Client: What is the target, and where does the binder sit?

Consultant: It is a phage protein, or possibly one domain of it. The site is largely helical, with exposed hydrophobic side chains bordered by acidic ones. All structures and binding outcomes here are computed predictions, not lab measurements.

Client: The target sequence is: MDEVLELLKLKLGISTSKRDIILENTIESVKVELKEMQGIELDLDNESHTAFLIDYAEFRYKGGEDIPRHLKWRLNNFYIKAGVKK

My starting nanobody, numbered sequentially along the chain, is: QVQLVESGGGLVQAGGSLRLSCAASGSKSSHKVVGWYRQAPGKQREVVATSLGSDFILYADSVKGRFTISRDNDKNTVDLQMNNLKPEDTADYYCRATQGASKNNGTTYWGQGTQVTVSS

Backbone model:
């Protein structure tokens, strides 16, 4: 978790700890969303899964509603590779 | 267990370039997160560049477009190419690595640092 938070902060350009609780909550909310709504359980030992979590958390933190095409494309690839939900 | 050794620091004039290298020893595992940090006199250490694997790379805004991080997993090194150096880049530069692929492996390794001085 600490590495995901630090990388997310770097991507957002945040250098202080004032946003840490909000950012941690965003990360956890994304993990729950992916598991409960999409059937995807991220493996954080997998670098591409960790990178996806960071990008998706950034999207949600910025108030995103419509999933960007590049995230939607990566999300679809998870269904194919993980064999999740058929 | 893991030893990180930086090299490549020195004195350079503004506008010049340096290439820092960080060699890891003591472990054959790929490091999940590697990066470069710097600390100027009287200031807190700050992140310069971070790599998660080979494809997810982030830079501090102050160095974007001038610095490039790269990894060589065969040589167990991570390099920082620093171009168009400015006096404000003067600092001790430190290599950092997290061993293993597991997120819960909290062990972080730091090098001893290499000094970069950019004269105007």
């Amino acid at each position: 978790m600490d590495e995901v938070l630090e990388l997310l902060k770097l991507k957002l350009g945040i250098s202080t700890s004032k946003r840490d609780i909000i950012l941690e909550n965003t990360i956890e909310s994304v993990k729950v969303e992916l598991k409960e709504m999409q059937g995807i359980e991220l493996d954080l030992d997998n670098e591409s899964h960790t990178a996806f979590l960071i990008d998706y958390a950034e999207f949600r933190y910025k108030g995103g509603e419509d999933i960007p095409r590049h995230l939607k494309w990566r999300l679809n690839n998870f269904y194919i590779k993980a064999g999740v939900k058929k | 267990q893991v030893q990180l050794v930086e090299s490549g620091g020195g004195l350079v004039q503004a506008g010049g370039s340096l290439r820092l290298s960080c060699a890891a020893s003591g472990s054959k595992s790929s490091h999940k997160v590697v990066g470069w940090y710097r600390q100027a006199p009287g200031k807190q250490r700050e992140v310069v560049a971070t790599s998660l694997g080979s494809d997810f790379i982030l830079y501090a805004d102050s160095v974007k477009g001038r610095f490039t991080i790269s990894r060589d997993n065969d040589k167990n090194t991570v390099d920082l190419q620093m171009n168009n150096l400015k006096p404000e880049d003067t600092a001790d530069y430190y290599c950092r690595a997290t061993q293993g692929a597991s997120k819960n492996n909290g062990t972080t390794y730091w090098g001893q640092g290499t000094q970069v001085t950019v004269s105007s």

What holds them together?

Consultant: Binder Val47, Thr50, Leu52, Phe56 and Leu58 cover a patch including target Leu7, Leu10, Ala51 and Ile54. In CDR3, Arg96 forms a salt bridge with target Glu3. The best design so far, the incumbent, is the basis and comparison for each new one.

Client: Does L52P/G53D/A101P make this binder stickier?

Consultant: No, it is predicted to be far less sticky. Binder Leu52 rested on target Leu7, Thr50 and Ala51, while Gly53 grazed target Glu47 and Ala101 target Leu44. Now no reliable pose emerges. Prolines could distort the loops and aspartate could repel Glu47, but these effects are inseparable.

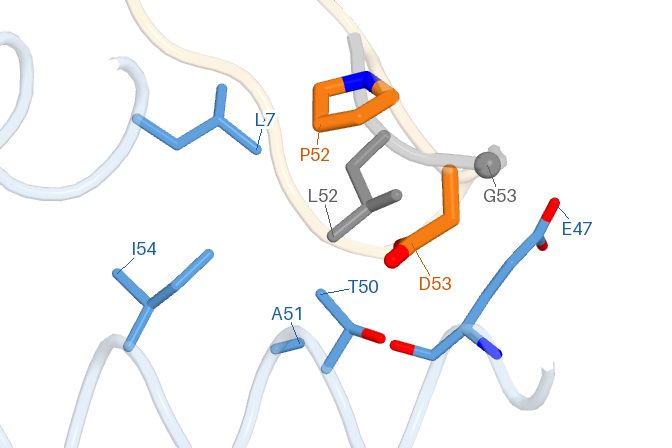
L52P/G53D overlaid on the earlier pose near target Leu7, Glu47 and Ala51, with old side chains gray, new ones orange and target residues blue. In every panel, a dashed line is a polar contact in that particular model; only those that persist from model to model count as bonds in the text.

Client: Is V33Y/G53P/L58F worth synthesizing for tighter binding?

Consultant: No, it is expected to bind far worse. Binder Val33 and Gly53 hardly met the target, while Leu58 lay against target Leu7, Leu10 and Lys11. Without a dependable new pose, no single mutation can be blamed.

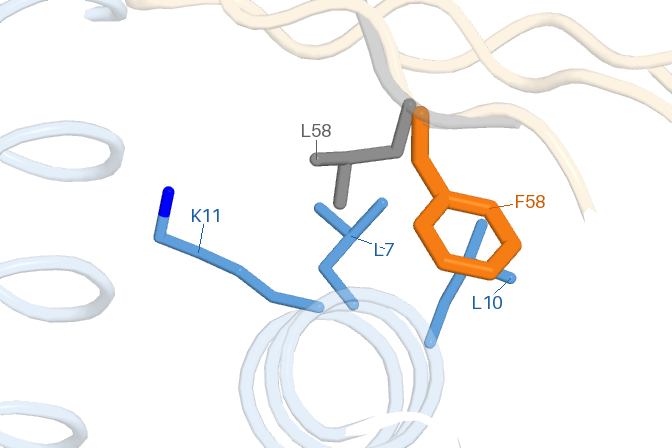
L58F overlaid on the earlier pose near target Leu7, Leu10 and Lys11.

Client: Would F56V bind any differently from the incumbent?

Consultant: Yes, more weakly, by prediction. The CDR2 ring covered target Ala51, Ile54 and Asp55. Valine leaves the pose uncertain, perhaps because it is too short to cover them.

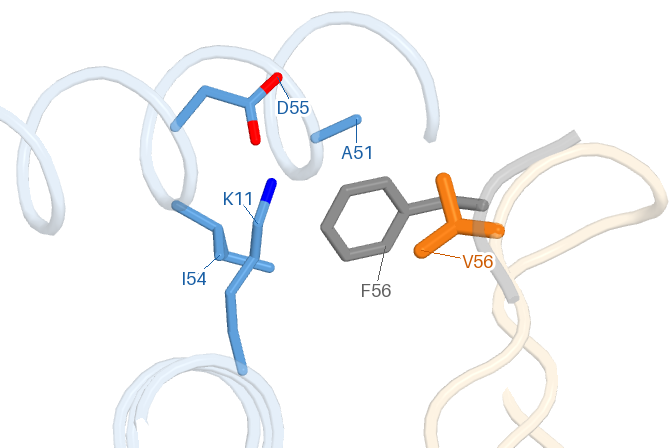
F56V near target Ala51, Ile54 and Asp55.

Client: I'm thinking about V33S/L52N/F56M. Worth it?

Consultant: Probably not; binding is predicted to fall sharply. No convincing pose remains. Making binder position 52 polar and removing the ring at 56 could both erode hydrophobic packing, though Ser33 may also contribute.

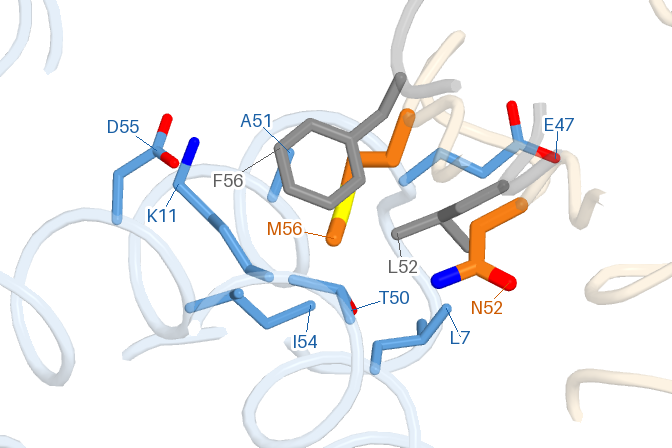
F56M/L52N overlaid on the earlier pose near target Leu7, Ala51 and Ile54.

Client: Estimate whether N104K/T108Y improves, impairs or maintains binding.

Consultant: It improves predicted binding and becomes the incumbent. Neither CDR3 position had a lasting contact. Lys104 still has none, while Tyr108 brushes target Met1 and Glu3. Binder Tyr37 gains a hydrogen bond and Arg96 a salt bridge to target Glu6, so the benefit may be indirect.

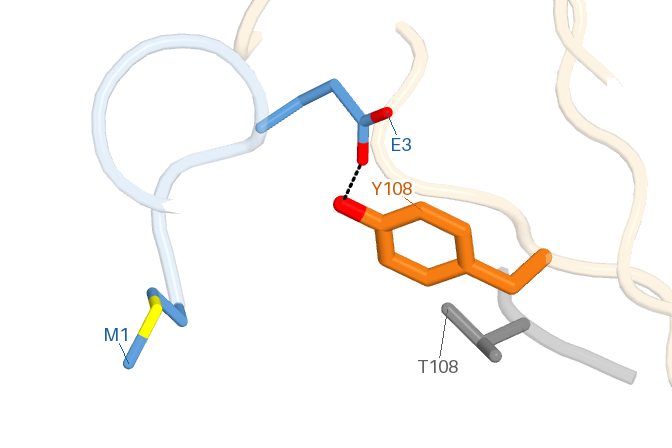
T108Y near target Met1 and Glu3.

Client: Does F56Y retain, exceed or fall short of the incumbent's binding?

Consultant: It exceeds it in the prediction and is carried forward. The ring keeps its packing on target Ala51, Ile54 and Asp55. The added hydroxyl probably explains the gain, as the residue now hydrogen-bonds to target Lys11 and Asp55.

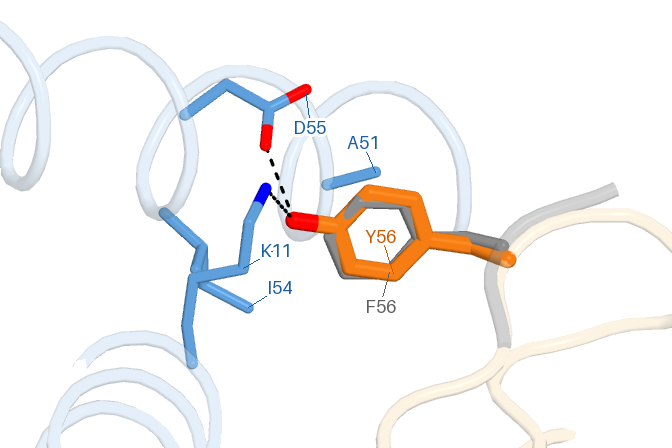
F56Y near target Lys11, Ala51, Ile54 and Asp55.

Client: Does L58V make it stickier?

Consultant: No, less sticky, as modelled. Valine still touches target Leu7, Leu10 and Lys11, but binder Tyr37, Leu52 and Ala101 lose packing elsewhere. The shorter side chain may seat the binder less snugly.

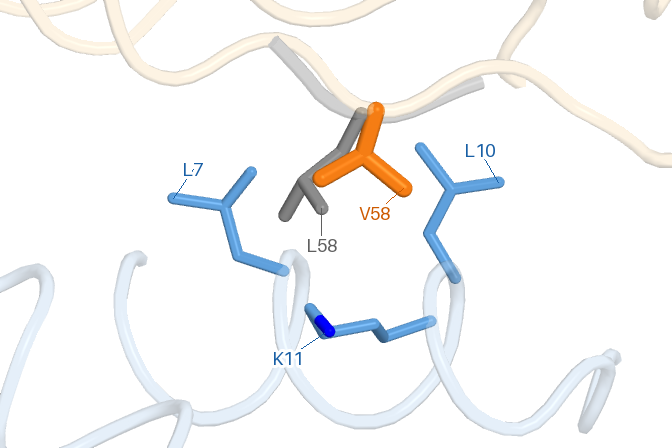
L58V near target Leu7, Leu10 and Lys11.

Client: Is V33T worth synthesizing?

Consultant: Probably not; predicted binding looks about unchanged. In CDR1, valine only skimmed target Glu3, whereas threonine hydrogen-bonds to it. Binder Lys32 gains a salt bridge to Glu3, but Arg96 loses its own, suggesting an even trade.

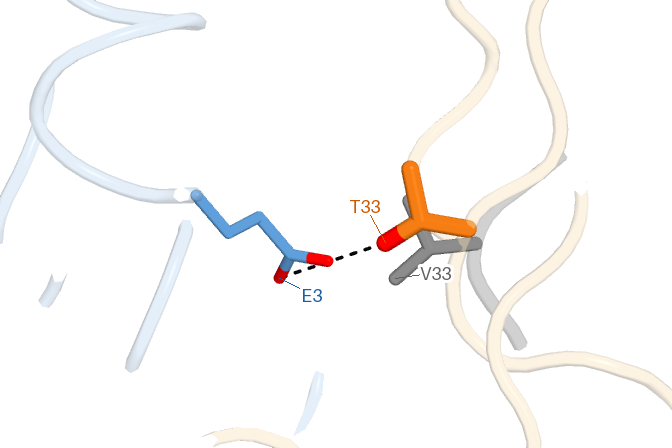
V33T near target Glu3.

Client: Would A101D bind any differently?

Consultant: No, essentially no differently in the model. Binder Ala101 had come to pack on target Glu3, Leu44 and Thr50, with a backbone hydrogen bond to Leu44. Aspartate merely grazes target Asp45. Binder Lys32 again replaces Arg96 at Glu3 and adds hydrogen bonds, which may compensate.

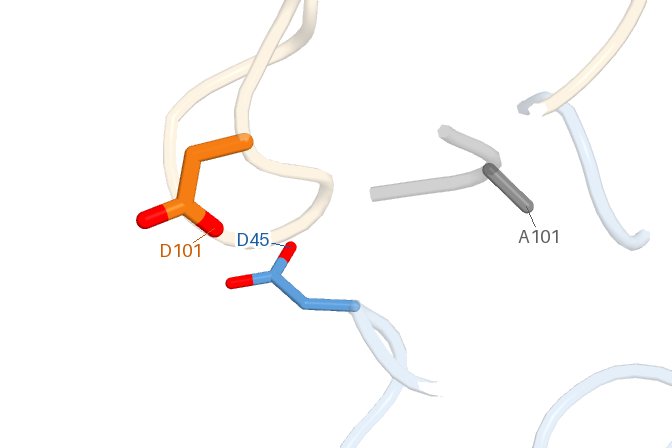
A101D near target Asp45, with the old binder overlaid on the new pose.

Client: I'm considering L58F/N105Y/Y108G. Worth it?

Consultant: Probably, yes. A gain in binding is predicted, making this the incumbent. Binder Phe58 keeps target Leu7 and Leu10 and trades Lys11 for the more hydrophobic Ile54. Tyr105 retains asparagine's hydrogen bond to target Asp45 and adds packing, while Gly108 gives up a hydrogen bond Tyr108 had formed with target Glu3. Binder Tyr56 moves toward target Glu47 and Ser48, shedding its hydrogen bonds. No mutation earns the credit alone.

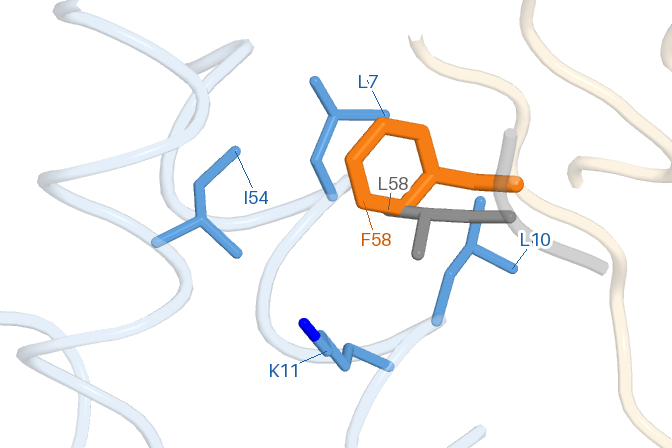
L58F near target Leu7, Leu10, Lys11 and Ile54.

Client: What is your estimate for G106L?

Consultant: It likely impairs binding severely. Binder Gly106 had no stable target contact, so contacts don't explain why the pose becomes unreliable. CDR3 may need glycine's backbone freedom here.

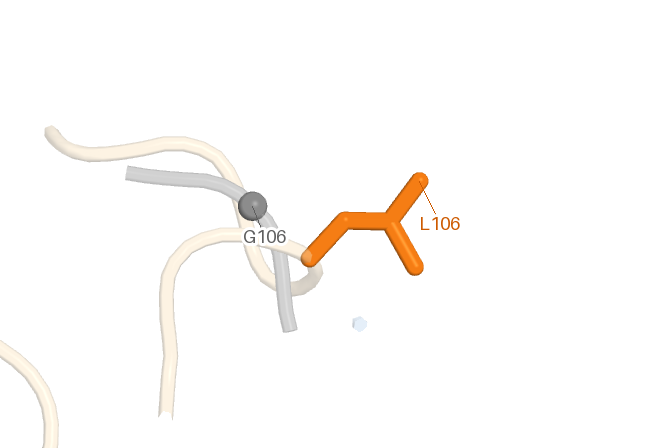
G106L overlaid on the earlier pose, with no target residue close enough to draw.

Client: How does G100K measure up to the incumbent?

Consultant: Its predicted binding falls far short. Binder Gly100 lightly touched target Glu3, and lysine yields no trustworthy pose despite its complementary charge. Room or loop shape may matter more.

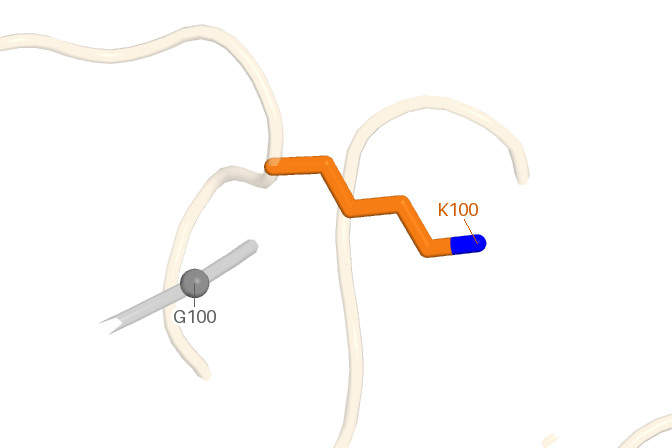
G100K overlaid on the earlier pose, with no target residue close enough to draw.

Client: Does V33T make the current incumbent stickier?

Consultant: No, this time it is predicted to be less sticky. Threonine again hydrogen-bonds to target Glu3, and binder Arg96 again loses that salt bridge, along with packing on target Met1. Binder Thr98 and Ala101 gain contacts, but Lys32 supplies no replacement bridge, which may explain the difference.

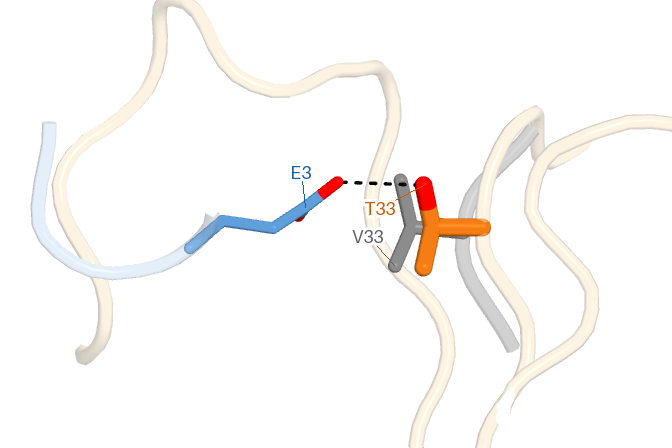
V33T beside target Glu3.

Client: Is K32H/F58L worth making?

Consultant: No, it is expected to bind far worse. Binder His32 preserves lysine's contacts with target Asp45 and Glu47, while Leu58 swaps target Ile54 for Lys11. The pose shifts, and binder Tyr56 regains its old hydrogen bonds but leaves target Glu47 and Ser48. Losing the ring or the positive charge could be responsible.

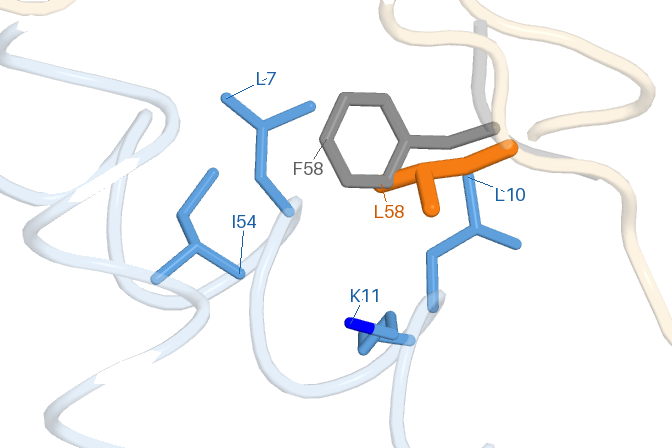
F58L near target Leu7, Leu10, Lys11 and Ile54.

Client: Would G53S/T98S/G106L bind any differently?

Consultant: Yes, far more weakly, by prediction. Binder Gly53 and Thr98 made only glancing contacts, and the variant has no credible pose. G106L was similarly damaging alone, so this says little about the serines.

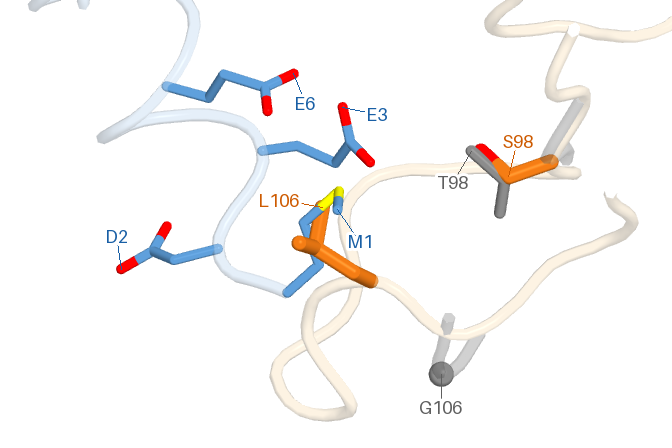
G106L/T98S overlaid on the earlier pose near target Met1, Asp2, Glu3 and Glu6.

Client: How about T98S/G100Y?

Consultant: Probably not worth it; a steep drop in binding is predicted. Binder Ser98 grazes target Glu3 as threonine did, and Tyr100 now packs on target Asp45. However, binder Lys32 loses its hydrogen bond to Asp45's backbone, and Lys103 its salt bridge to target Asp2. The bulky ring may displace its neighbours, though it isn't tested alone.

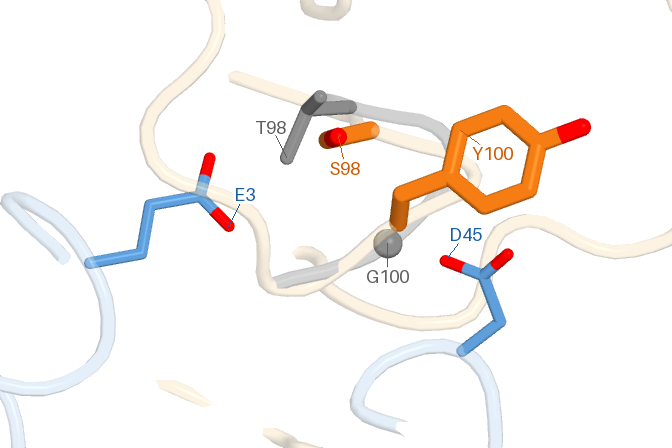
G100Y/T98S near target Glu3 and Asp45.

Client: Would S30R/G100Y improve, impair or maintain binding?

Consultant: It likely impairs it greatly. Binder Ser30 had no persistent contact and Gly100 very little, and the new pose is unresolved. Every design replacing Gly100 fares badly, which points to that position without clearing Arg30.

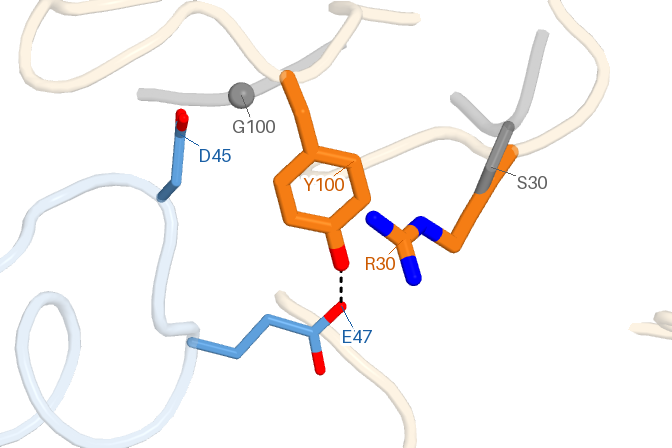
G100Y/S30R overlaid on the earlier pose near target Asp45 and Glu47.

Client: Which design is best overall?

Consultant: The one carrying F56Y/L58F/N104K/N105Y/T108G. Its predicted binding is far better than the start's, with moderate confidence in the interface.

Its sequence is: QVQLVESGGGLVQAGGSLRLSCAASGSKSSHKVVGWYRQAPGKQREVVATSLGSDYIFYADSVKGRFTISRDNDKNTVDLQMNNLKPEDTADYYCRATQGASKKYGTGYWGQGTQVTVSS

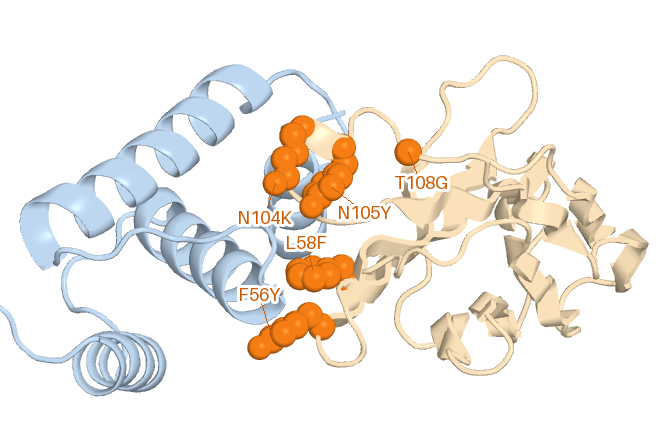
The final complex, with the target pale blue, the binder pale orange and side chains differing from the start as orange spheres.

Client: What does this target want from a binder?

Consultant: The predictions favor a well-covered hydrophobic patch. Binder Val47, Thr50 and Phe58 cover target Leu7, Leu10 and Ile54 between them, with Leu52 and Tyr56 packing alongside around target Glu47. Tyrosine is the preferred ring at 56, although its hydrogen bonds do not persist in the best design.

Around the acidic rim, the favored design offers positive charges and hydrogen-bond donors. Binder Arg96 pairs with target Glu3, Lys103 with Asp2 and Tyr37 with Glu6, while Lys32, Lys104 and Tyr105 converge on target Asp45.

The predictions argue against shrinking binder positions 56 or 58 to valine, and against bulky replacements for Gly100 or Gly106. Combinations putting proline into CDR2 also fare poorly. An added hydrogen bond, like Thr33's, brings no predicted gain when it comes at the cost of existing contacts.